# Designing a minibinder against a SpoIIAA-like protein

The target is a SpoIIAA-like protein from Desulfuromusa.

Target sequence: MKYDFDFSQRPDYILIKTGGFDVVEDFYNLLKDLFASPNWTQGTALIIDHRYLDLKVLTLKQIKMIFSILEFHADQLAETKCAFIIDLKGAALVNDLLNRMDQTSTIAVKFFTDPQSAKQWLSD

Starting minibinder: MDKETKRYVRMFLTERLLDADNEKEEKRAIKIKKDLTSGSLKKKVAKDYVDENSEYLKENYGALKGMVKKLKELLKKEN

All structures and effects on binding described here come from computation, and none has been measured.

## Where helices 1 and 2 meet the target

The first variant is R7Q/S40K. Binder R7, in helix 1, packs against target F72 and hydrogen-bonds to H73, while S40 lies in a loop with no consistent target contact. Predicted binding is improved. Q7 stays against F72 and hydrogen-bonds to its backbone, and K40 makes no lasting contact. The shorter, neutral glutamine may fit this edge well, although the two swaps cannot be separated. Both enter the template, the best design so far, on which each new variant is built.

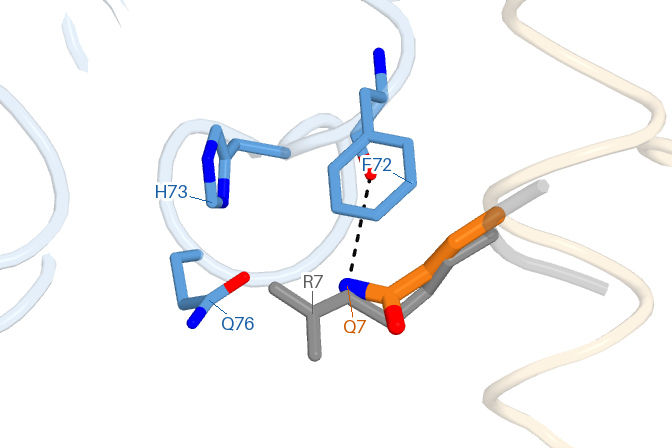
R7Q beside target F72, H73 and Q76, with the old side chain in gray, the new one in orange and target residues in blue. Here and below, any dashes link polar atoms that lie close in one sampled model; the description keeps to bonds found in a majority of the models.

Next comes L18F/K34Q. Binder L18, in helix 1, rests against target K64, F67, L97 and M101, and its backbone hydrogen-bonds to K64 and R100. K34, in helix 2, only grazes target Q103. Predicted affinity decreases sharply, and the complex cannot be modelled reliably. Because L18 is the more engaged residue, a poor fit of the rigid ring in its largely hydrophobic pocket is the likelier cause.

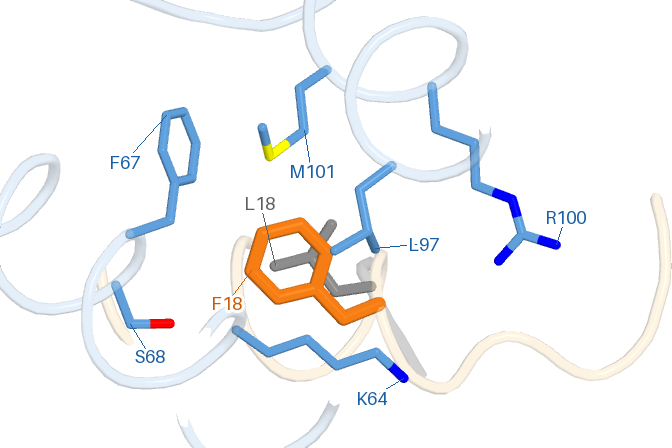
L18F among target K64, F67, S68, L97, R100 and M101.

R10Y/L18V puts a smaller side chain in that pocket and replaces binder R10, which lies against target E71 and A74 and forms a salt bridge with D75. This variant underperforms badly in silico, with no dependable binding arrangement. Valine may leave the pocket underfilled, and tyrosine cannot supply a positive charge beside the acidic residues. Either could be responsible.

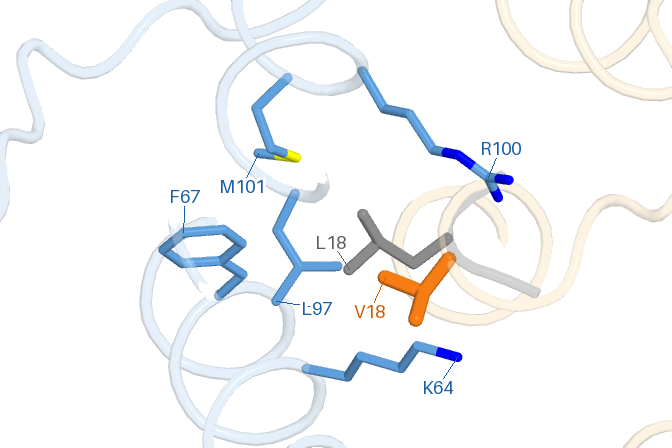
L18V, laid onto the template's pose, with target K64, F67, L97, R100 and M101.

E15P/K33L removes two charges from the binder. E15, in helix 1, touches and hydrogen-bonds to target S68. K33, in helix 2, forms a salt bridge with target E71 and both packs against and hydrogen-bonds to T104. The pair is computed to be favorable and is carried forward. P15 and L33 keep only the packing, on S68 and T104 respectively, while binder I30 gains contact with target Q103. Burying charged groups costs solvation energy, so the lost polar bonds may not have repaid that cost.

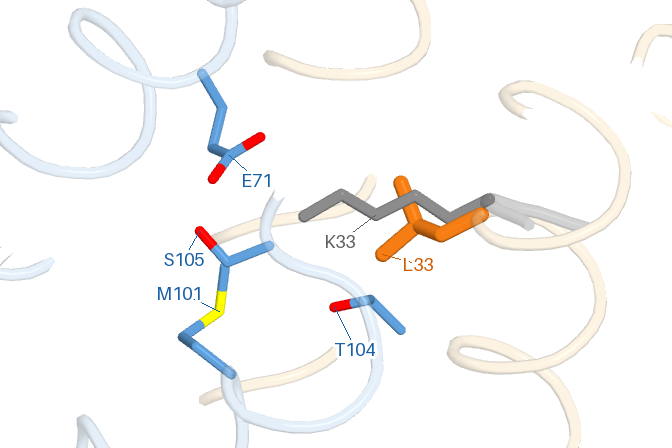
K33L near target E71, M101, T104 and S105.

P15E/A20E restores glutamate where binder P15 touches target S68 and adds another at A20, a loop residue whose backbone hydrogen-bonds to target R100. Predicted binding is greatly reduced, and the binder's placement becomes uncertain. An earlier template accommodated E15, which casts suspicion on A20E or on the combined negative charge. An acid near an arginine does not guarantee a useful salt bridge.

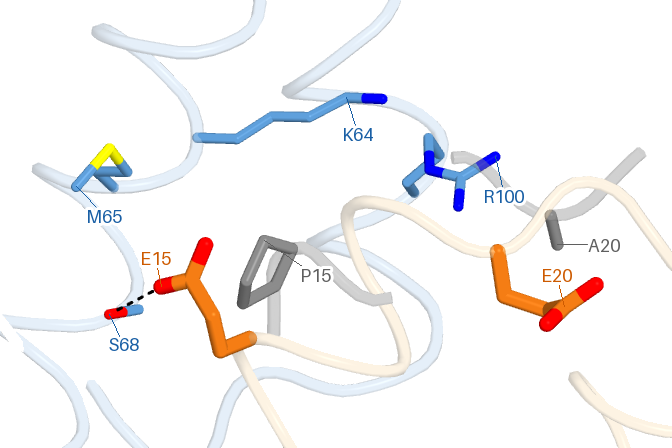
P15E and A20E with target K64, M65, S68 and R100.

In L18W/E26Y, aromatic residues replace binder L18, seated against target K64, F67 and M101, and E26, a helix 2 residue that just brushes target R100. The swaps are computed to be highly unfavorable, and no trustworthy complex emerges. Tryptophan is plausibly too bulky for the leucine's site, though the tyrosine may contribute.

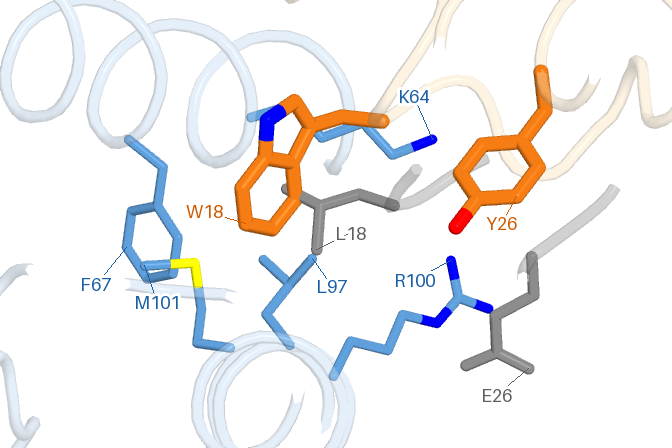
L18W and E26Y with target K64, F67, L97, R100 and M101.

Q7R/K40S undoes the first pair of swaps, replacing binder Q7, which packs on target F72 and bonds to its backbone, and K40, which has no regular partner. Predicted affinity decreases steeply, and the binder no longer docks convincingly. This supports keeping Q7 and K40 together without showing which matters more. The starting design carries both R7 and S40, so their cost may depend on the surrounding sequence.

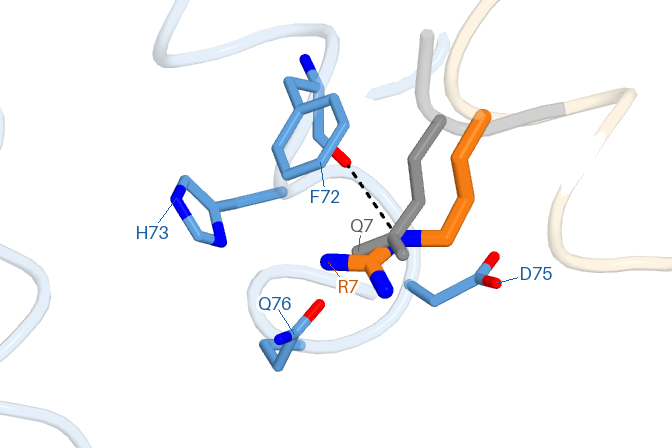
Q7R beside target F72, H73, D75 and Q76.

## The surface around target M65 and S68

P15I/A63P alters binder P15, which touches target S68, and A63, in helix 4, which makes only glancing contact with target M65. The variant outperforms the template in silico and takes its place. I15 reaches target K64 and M65 as well as S68, P63 packs against M65, and binder M11 regains a contact with S68 that was lost with E15P/K33L. Isoleucine offers more nonpolar surface and restores a backbone NH to helix 1, while proline is often well tolerated at the start of a helix, where residue 63 sits. Both may help.

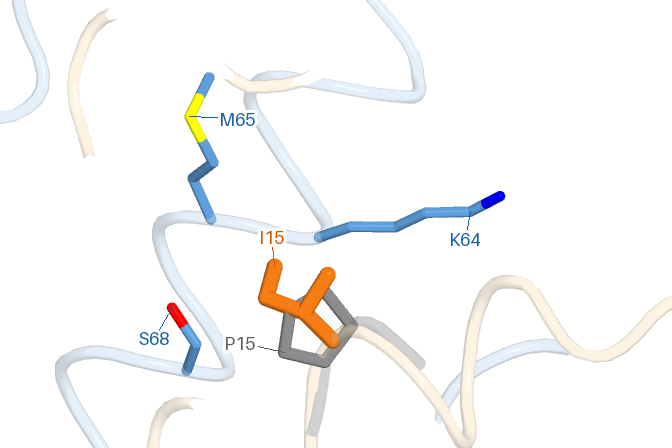
P15I with target K64, M65 and S68.

T37N/L64F combines a swap at binder T37, a helix 2 residue without a persistent target contact, with one at L64, which packs on target M65 from helix 4. Predicted binding is essentially unchanged, so the template stays. N37 hydrogen-bonds to the backbone of target T104, and F64 extends to I69. However, binder I15 loses target S68 and binder M67 loses target F72, so the gains and losses may cancel.

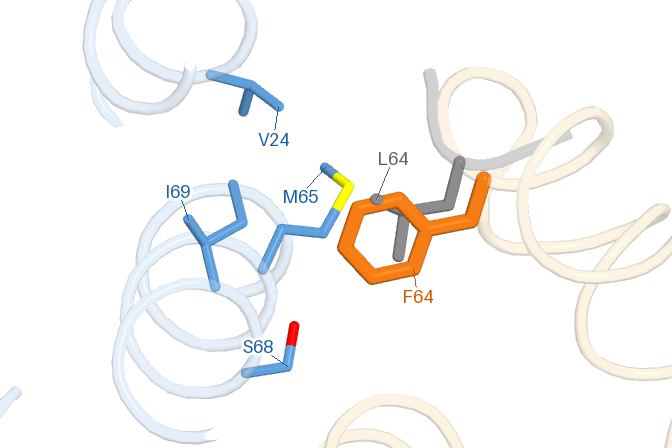
L64F among target V24, M65, S68 and I69.

F12I/I15P changes two helix 1 residues of the binder: F12, which makes no sustained target contact, and I15, which spans target K64, M65 and S68. The result is computed to be strongly unfavorable. I12 also stays clear of the target, P15 merely skims S68, and binder M67 loses target F72. Weaker packing at position 15 is a likely factor. Since earlier templates tolerate proline there, F12I may also disturb the binder's own fold.

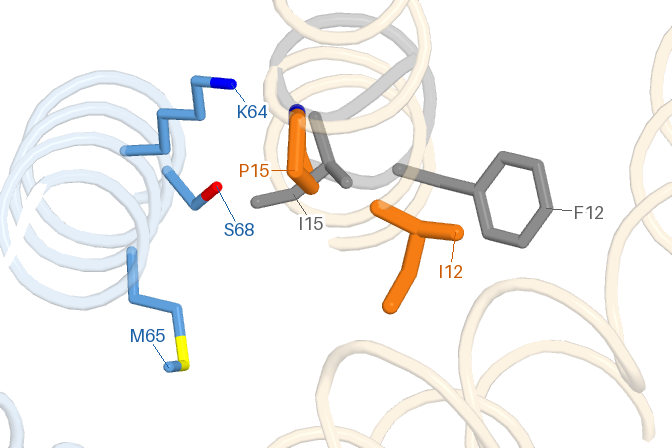
I15P and F12I with target K64, M65 and S68.

Q7K/L64F replaces binder Q7, with its packing and hydrogen bond at target F72, along with L64 on target M65. Predicted affinity hardly moves, and neither swap is kept. K7 retains the packing without the hydrogen bond, suggesting that this bond is dispensable. F64 touches target M65, S68 and I69, but binder I15 and M67 again lose their contacts with target S68 and F72.

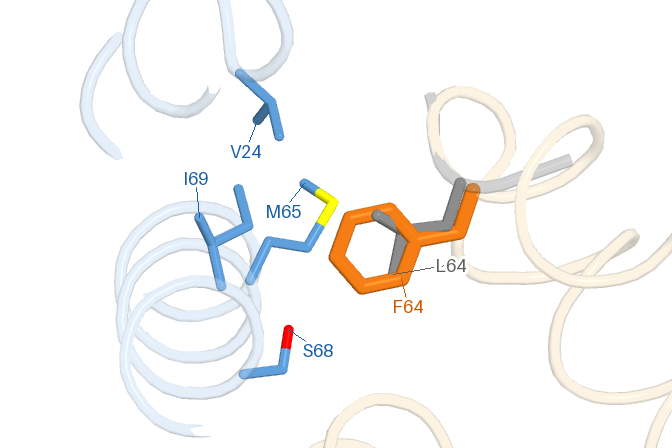
L64F beside target V24, M65, S68 and I69.

Y61F/L64F pairs the same helix 4 swap with removal of the hydroxyl from binder Y61, a loop residue lying against target K61 and M65. In silico, the variant performs about as well as the template, which is retained. F61 keeps those contacts and adds target K64, so the ring appears to matter more than the hydroxyl. F64 brings its familiar gains and losses, and binder T14 also loses target M101. Across these variants, the larger residue at 64 seems to redistribute packing without a net benefit.

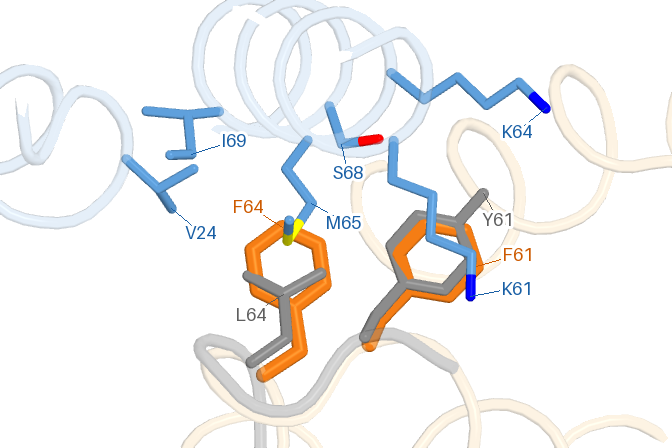
Y61F and L64F with target V24, K61, K64, M65, S68 and I69.

## The center of helix 1 and its flanking contacts

T14V/P63A replaces binder T14, which nestles against target F67, S68, E71 and M101, and P63, which rests on target M65. Predicted binding is reduced. V14 keeps the threonine's partners, whereas A63 only brushes target V24 and M65. A new salt bridge between binder E26 and target R100 does not make up the difference. Looser packing at 63 could explain the decline, but the threonine hydroxyl may also suit its partly polar surroundings.

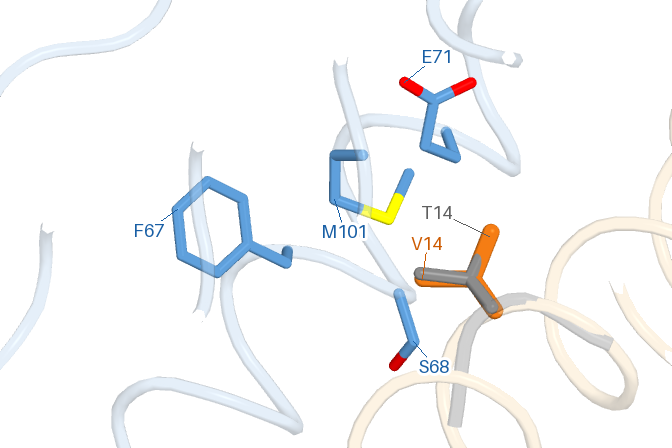
T14V with target F67, S68, E71 and M101.

L18Y/L33N changes binder L18, in the pocket formed by target K64, F67, L97 and M101, and L33, which lies on target T104. It underperforms the template by a wide margin in silico. Y18 keeps the pocket contacts and packs against target R100, but the backbone hydrogen bond to R100 disappears. N33 scarcely reaches T104, and binder I30 and T14 lose target T104 and M101, respectively. The ring may wedge the surfaces apart while asparagine weakens the nonpolar contact alongside.

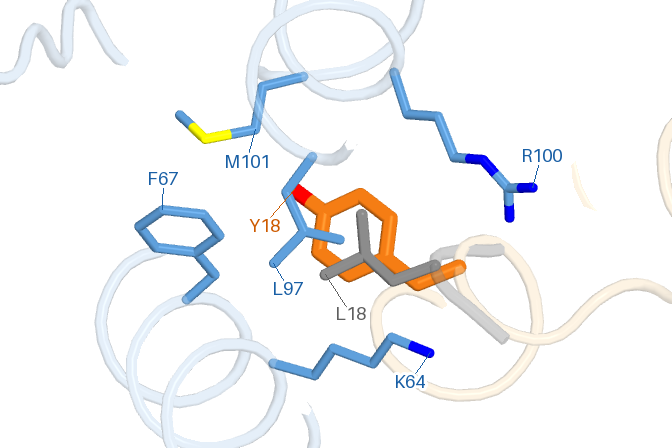
L18Y among target K64, F67, L97, R100 and M101.

R10L/L18Y makes the same swap in the pocket and replaces binder R10, which in this template packs only against target E71. Predicted affinity decreases drastically, leaving no credible model of the complex. Tyrosine at 18 is shared with the preceding variant and is a natural suspect, though losing a positive charge near target E71 and D75 could add to the damage.

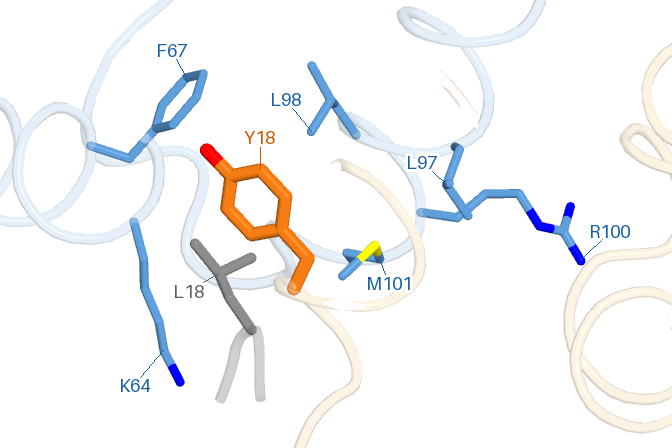
L18Y with target K64, F67, L97, L98, R100 and M101.

L18F/D19E enlarges the binder's pocket leucine and lengthens its neighbor D19, which forms a salt bridge with target K64. Predicted binding is severely reduced. Yet E19 preserves the salt bridge, and F18 keeps the leucine's contacts and its backbone bond to target R100, adding packing on that residue. Only the contact between binder T14 and target M101 is lost, so contacts alone do not explain so large a drop. With D19E a conservative swap, the shape of residue 18 is the more plausible cause.

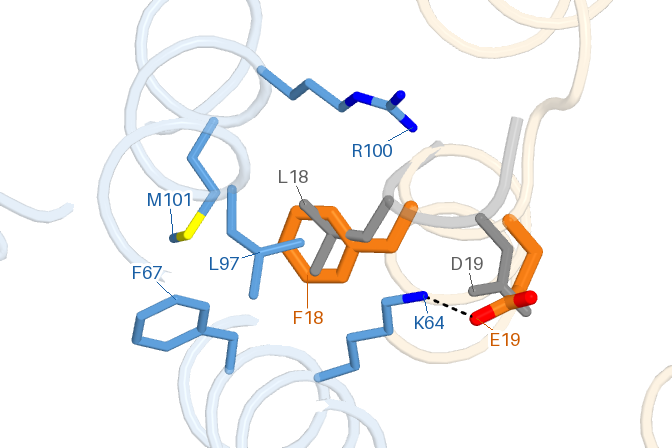
L18F and D19E with target K64, F67, L97, R100 and M101.

Q7F/Y61N adds a ring where binder Q7 meets target F72 and removes one where binder Y61 lies on target K61 and M65. This combination is computed to be very unfavorable, and the binder has no well-defined position. Asparagine probably covers M65 less well than either tyrosine or phenylalanine, and a rigid ring at 7 may fit poorly against F72. Their separate effects are unknown.

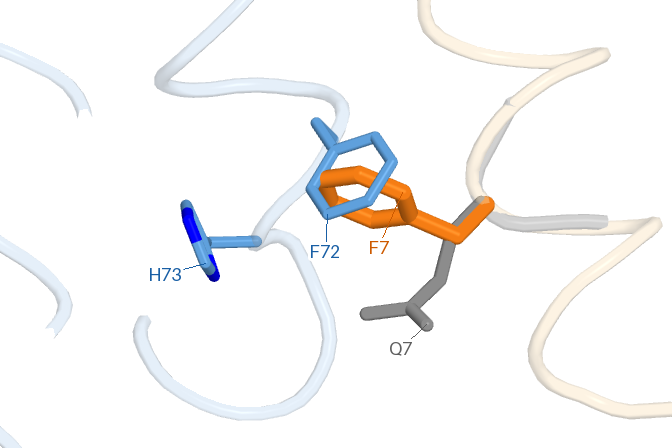
Q7F, laid onto the template's pose, beside target F72 and H73.

## The complete interface

The best design is the template established by P15I/A63P. It differs from the start by R7Q/E15I/K33L/S40K/A63P, has a confidently modelled interface, and far outperforms the starting design in silico.

Final sequence: MDKETKQYVRMFLTIRLLDADNEKEEKRAIKILKDLTSGKLKKKVAKDYVDENSEYLKENYGPLKGMVKKLKELLKKEN

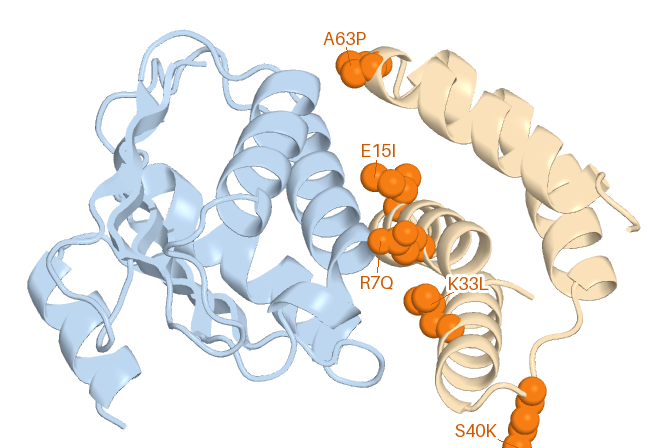
The whole final complex, with the target in pale blue, the binder in pale orange and side chains that differ from the start as orange spheres.

The predictions favor a binder whose first helix lays well-fitted, mostly nonpolar side chains along the target from K64 to F72. Leucine is preferred at binder position 18, against target K64, F67, L97 and M101. Every variant with valine or an aromatic residue there is computed to be much worse, although each also carries a second swap. Nearby, binder T14 fits against target F67 and E71, M11 covers S68 and F72, and isoleucine at 15 spans K64, M65 and S68.

Around this core, the predictions favor nonpolar contact with target M65 from an aromatic residue at binder position 61, proline at 63 and leucine at 64, where phenylalanine brings no gain. On the other flank, binder I30 and L33 cover target T104. Polar groups suit the margins: glutamine or lysine at binder position 7 beside target F72, R10 beside target E71, D19 paired with target K64, and backbone hydrogen bonds from binder residues 17, 18 and 20 to target R100.

The computed results argue against resizing residue 18, restoring charge or proline at 15, or placing small polar residues at 33 and 61, with the caveat that these swaps are all tested in pairs. Close fit appears to count for more than additional contacts or salt bridges.